The target was a putative thioesterase domain-containing protein from a Poribacteria bacterium. Its binding site combined an N-terminal strand and the loops flanking it, a neighbouring strand and loop, and a helical surface.

Target sequence: MTVEHVIGFCFQGMLDYIQQFIDQEIPIARKMGIKVNSYLPTRIALDIPLQANRNHLHTAFGGSIYSGLVLTGCCLLIGNLRANDLAGDVVIQRGEVEYYKPINDDFEVVCALVDMAQISSFLDRFARKGKAEIMLNSTIRVRNELLAEFTGKYVVLANH

Starting design, an 89-residue minibinder: MKFTVEIVVETPDGLDAFRTTVDDPRRDPDTGDYIVDLTVTIDFDGKEYTVAAPVRVAKPLKMGFTFVLLTDVATGEEALSALVIAEKQ

All structures and outcomes here were computed predictions, and none was measured in a laboratory.

## Candidate 1: F18W

The first swap, F18W, enlarged an aromatic residue on binder strand 2, which paired with the target's N-terminal strand. F18 had rested against target V3 and H5. Predicted affinity was essentially unchanged, and the starting design was retained.

Tryptophan kept both contacts and reached target E4, while binder E10 gained contact with target L40 and a salt bridge to R43. Phenylalanine apparently already covered the useful surface.

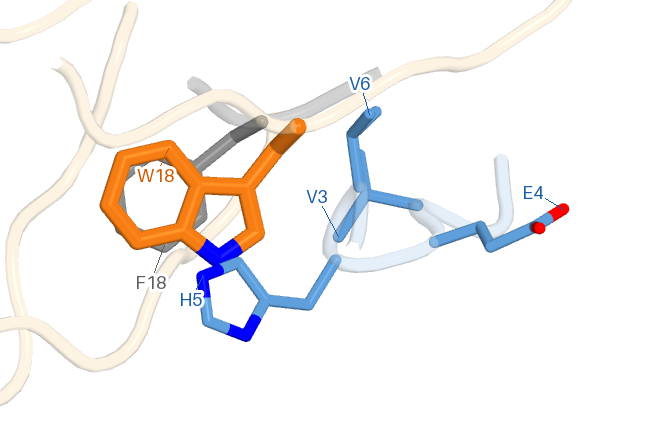
F18W is shown with the old side chain in gray, the new one in orange, and target V3, E4, H5 and V6 in blue. Here and below, any dashes link polar atoms that lie close in one sampled model; the text goes by what most predictions agree on, which may be fewer bonds.

## Candidate 2: D16E

On the same strand, binder D16 hydrogen-bonded to target H5 and packed against it. D16E lengthened the side chain while preserving its charge. Predicted affinity held steady, so D16 stayed.

Glutamate lost the packing but kept the hydrogen bond, which may have been the more useful interaction.

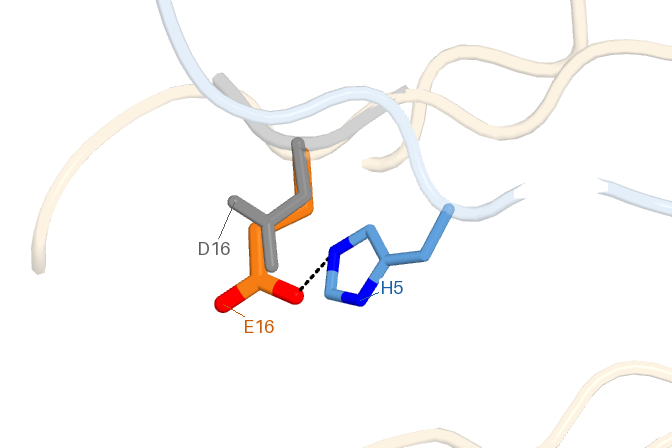
D16E is shown beside target H5.

## Candidate 3: E6R

E6R reversed a charge on binder strand 1, where glutamate only grazed target C10 and F11. Predicted affinity fell sharply, and the swap was dropped.

The binder could not be placed reliably, leaving no new contacts to interpret. A long, positively charged side chain may have suited this largely nonpolar loop poorly.

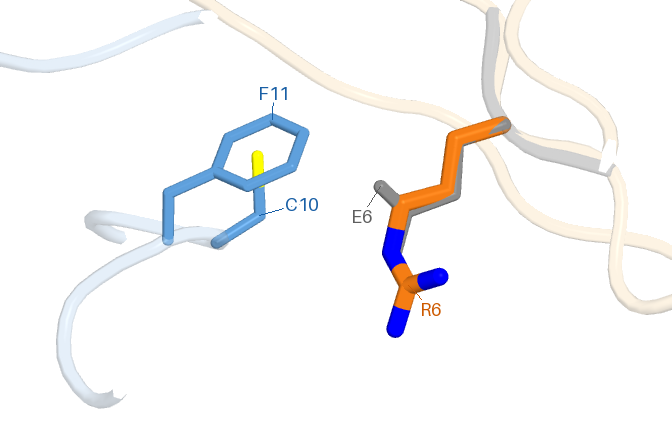
E6R is laid onto the earlier design's pose, near target C10 and F11.

## Candidate 4: M63H

Binder M63, on strand 6, lay against target P41 and A83, and its backbone hydrogen-bonded to N84. M63H substituted a polar ring. There was little movement in predicted affinity, and the starting design remained the best so far.

The binder adopted a different pose, with histidine against target F9 and F11. The result therefore said little about how histidine would fit methionine's original surroundings.

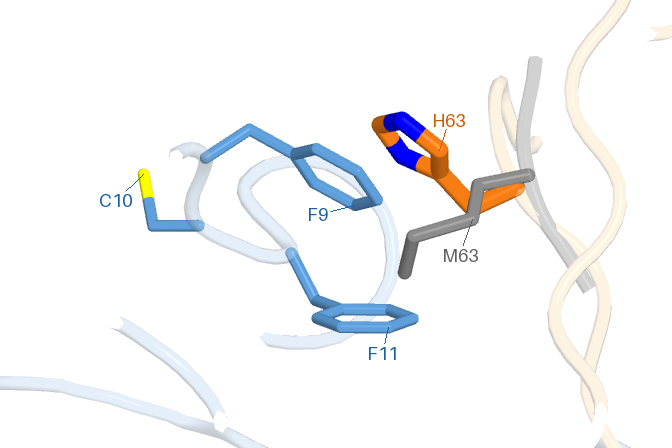
M63H is shown with target F9, C10 and F11, with the old binder laid onto the new pose.

## Candidate 5: I85S

I85S put a small polar residue on binder strand 7, where isoleucine had packed against target F11 and P41. Predicted affinity fell, so isoleucine was kept.

Serine still touched F11 but no longer reached P41. Binder L15, K62 and M63 also lost packing against target L40, D85 and P41, respectively, although binder A58 and L61 picked up target D124. Isoleucine's branched hydrocarbon probably filled this nonpolar patch and helped seat the surrounding interface.

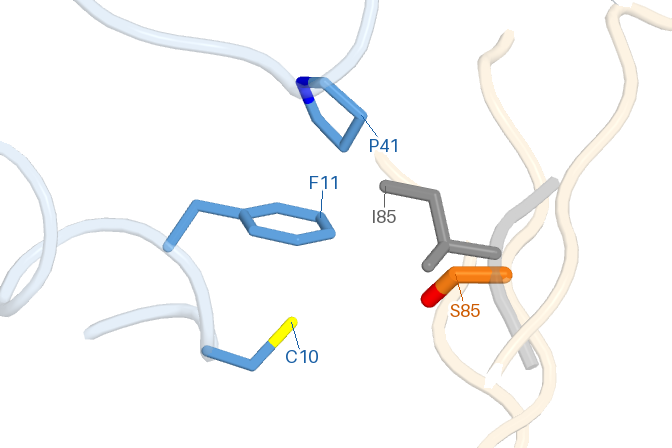
I85S is shown with target C10, F11 and P41.

## Candidate 6: M63Q

M63Q placed an amide of similar length where binder methionine had touched target P41 and A83 and made a backbone hydrogen bond to N84. Predicted affinity rose, making this the best design so far, and Q63 was carried forward.

Glutamine retained only the backbone bond. Elsewhere, binder A17 lost contact with target C10, and binder V22 with target M1. The contacts did not explain the gain, though a flexible polar side chain may have been easier to accommodate here.

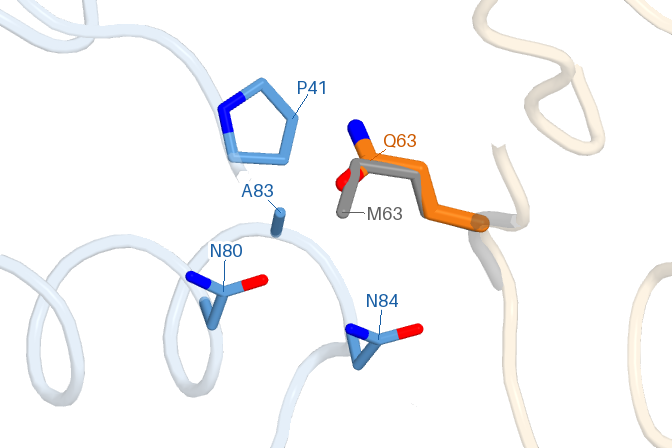
M63Q is shown among target P41, N80, A83 and N84.

## Candidate 7: F18W with Q63

F18W was tried again in the design carrying Q63, where binder F18 still lay on target V3 and H5. The swap left predicted affinity about level and was not kept.

Tryptophan again added target E4, and binder E10 again formed a salt bridge with target R43. Binder V22 also regained target M1. In both backgrounds, the added contacts seemed to contribute little.

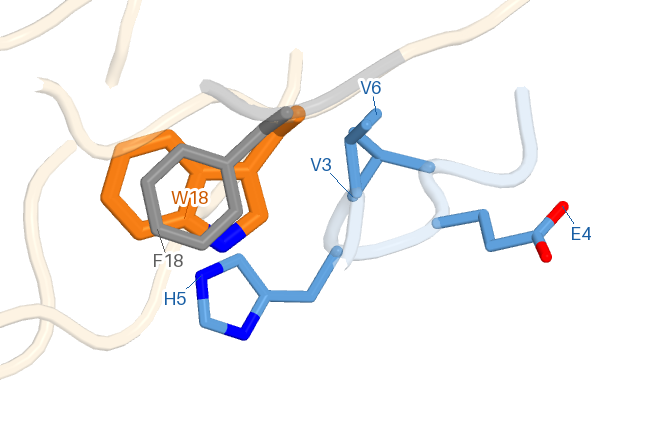
F18W is shown alongside target V3, E4, H5 and V6.

## Candidate 8: L61F

Binder L61 sat in a loop against target N84 and L123, on the helical surface. L61F exchanged it for a larger, flat side chain. A steep fall in predicted affinity followed, and leucine stayed.

Phenylalanine kept those partners and added target L86, D124 and A127, while binder V22 regained target M1. However, binder P60 lost target A127, and binder L83 lost target T42. The ring may have wedged against the helices and shifted other binder residues, so that touching more of the target gave a poorer fit.

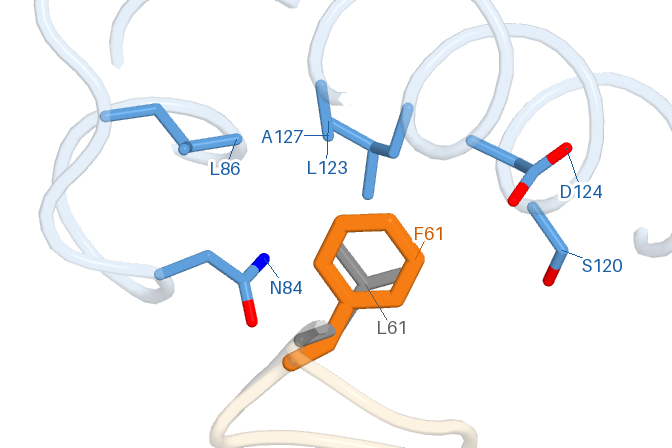
L61F is shown with target N84, L86, S120, L123, D124 and A127.

## Candidate 9: D16T

D16T removed the charge from the binder strand 2 residue that hydrogen-bonded to target H5. Predicted affinity barely moved, and aspartate was retained.

Threonine also bonded to H5. Together with D16E, this suggested that a hydrogen-bonding group was sufficient here, with or without a negative charge.

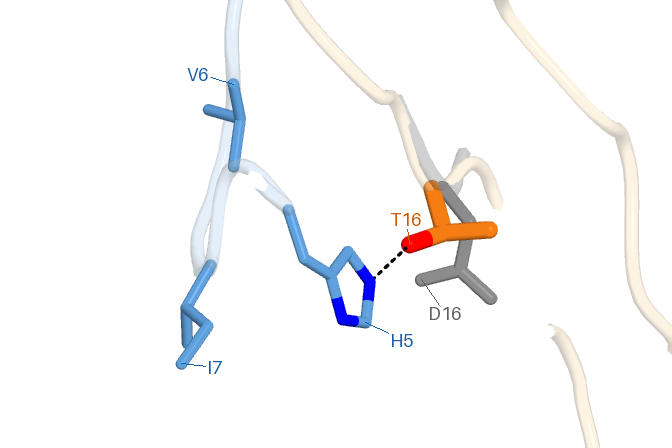
D16T is shown next to target H5, V6 and I7.

## Candidate 10: K62Y

Binder loop residue K62 packed against target N84 and D85, with a backbone hydrogen bond to the former and a salt bridge to the latter. K62Y replaced it with a neutral aromatic residue. Predicted affinity fell a long way, and the swap was discarded.

No dependable binding pose emerged. Losing the positive charge opposite D85 was a plausible cause, though the ring's bulk could also have contributed.

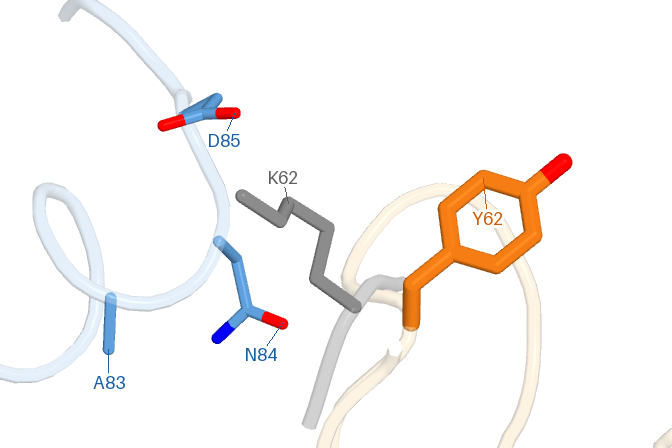
K62Y is overlaid on the earlier design's pose, with target A83, N84 and D85.

## Candidate 11: Q63Y

Q63Y introduced a large ring on binder strand 6, where glutamine had contacted target N84 through its backbone. The result was a large fall in predicted affinity, so Q63 remained.

The binder's placement became uncertain. Methionine and glutamine had both fitted the original pose, whereas histidine changed it, suggesting that this spot accommodated flexible chains more readily than rings.

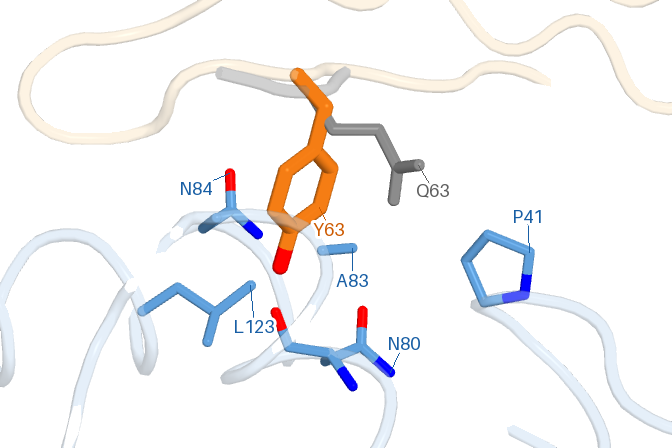
Q63Y is laid onto the earlier design's pose, among target P41, N80, A83, N84 and L123.

## Candidate 12: E6L

E6L put a branched hydrocarbon on binder strand 1, in place of the glutamate that lightly brushed target C10 and F11. Predicted affinity fell markedly, and the best design so far stood.

The modelled complex was too uncertain to reveal a cause. Removing the charge and adding a nonpolar side chain was evidently not enough to engage this loop.

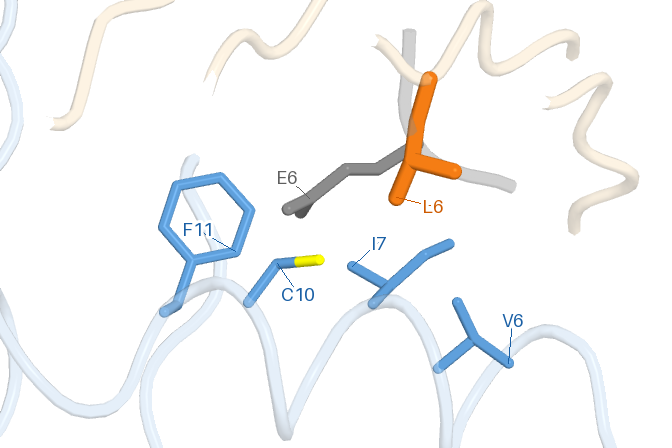
E6L is shown with target V6, I7, C10 and F11.

## Candidate 13: L83M

On binder strand 7, L83 rested on target L40 and T42. L83M made it longer and more flexible. Predicted affinity stayed much the same, and leucine was kept.

Methionine touched the same residues, suggesting that either medium-sized nonpolar side chain could cover this patch.

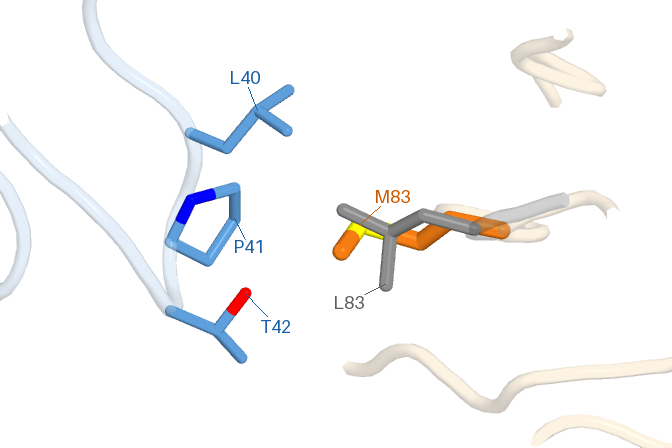
L83M is shown beside target L40, P41 and T42.

## Candidate 14: F67V

F67V shrank the binder strand 6 residue that leaned on target M116. No clear change in predicted affinity resulted, and the swap was not carried forward.

Valine still reached M116, so a modest nonpolar contact appeared to serve as well as the full ring.

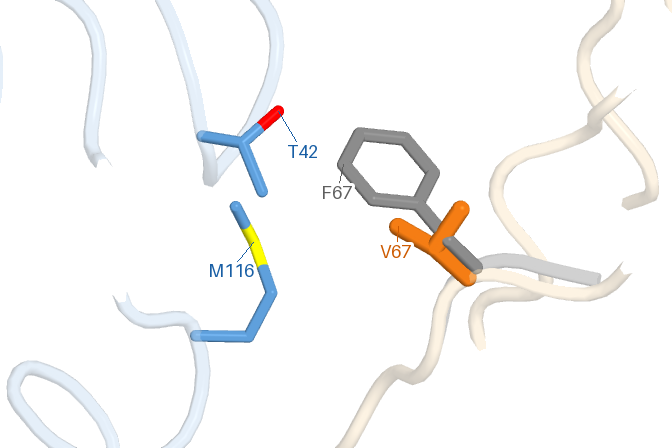
F67V is shown with target T42 and M116.

## Candidate 15: E6F

E6F placed an aromatic ring on binder strand 1, where glutamate had made only marginal contact with target C10 and F11. With this swap, predicted affinity rose, and F6 was kept.

Phenylalanine packed against target F9 and F11. Given the losses with arginine and leucine, the likely advantage was a flat ring meeting other aromatic rings, a fit that nonpolar character alone had not supplied.

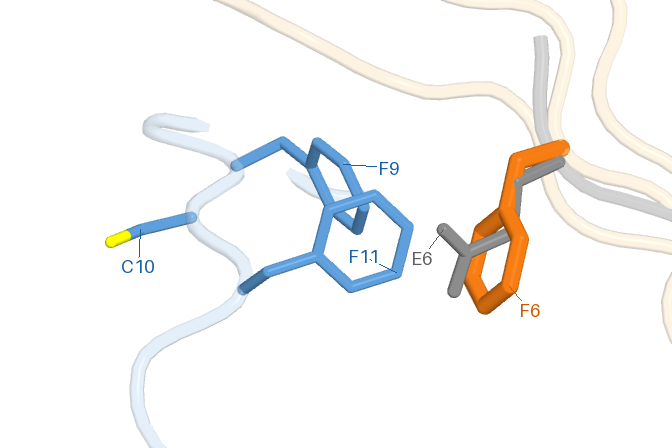
E6F is shown with target F9, C10 and F11.

## The final design

The best design overall carried E6F and M63Q. Its predicted affinity was far above that of the start, and its interface was modelled with confidence.

Final sequence: MKFTVFIVVETPDGLDAFRTTVDDPRRDPDTGDYIVDLTVTIDFDGKEYTVAAPVRVAKPLKQGFTFVLLTDVATGEEALSALVIAEKQ

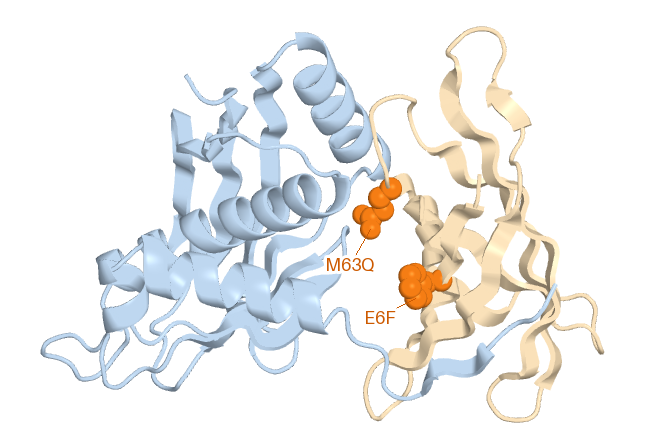
The final complex is shown with the target in pale blue, the binder in pale orange, and the side chains changed by E6F and M63Q as orange spheres.

## What the target wanted

The predictions favored a binder that paired a strand with the target's N-terminal segment. Binder L15, A17 and R19 supplied backbone hydrogen bonds along target E4 to F9. On that strand, position 16 accepted each hydrogen-bonding side chain tried, and phenylalanine was large enough at 18.

They also favored an aromatic ring at binder position 6, facing target F9 and F11, and nonpolar bulk at 85, against target F11 and P41. Binder positions 67 and 83 tolerated the nonpolar alternatives tried. Binder F65 spanned target P41, T42, L113, M116 and I119, but was never varied.

Against the helices, the preferred binder combination was leucine at 61, lysine at 62 opposite target D85, and flexible, polar glutamine at 63. The predictions argued against large rings at 61 to 63, serine at 85, and arginine or leucine at 6. Extra contacts alone were a poor guide to predicted affinity.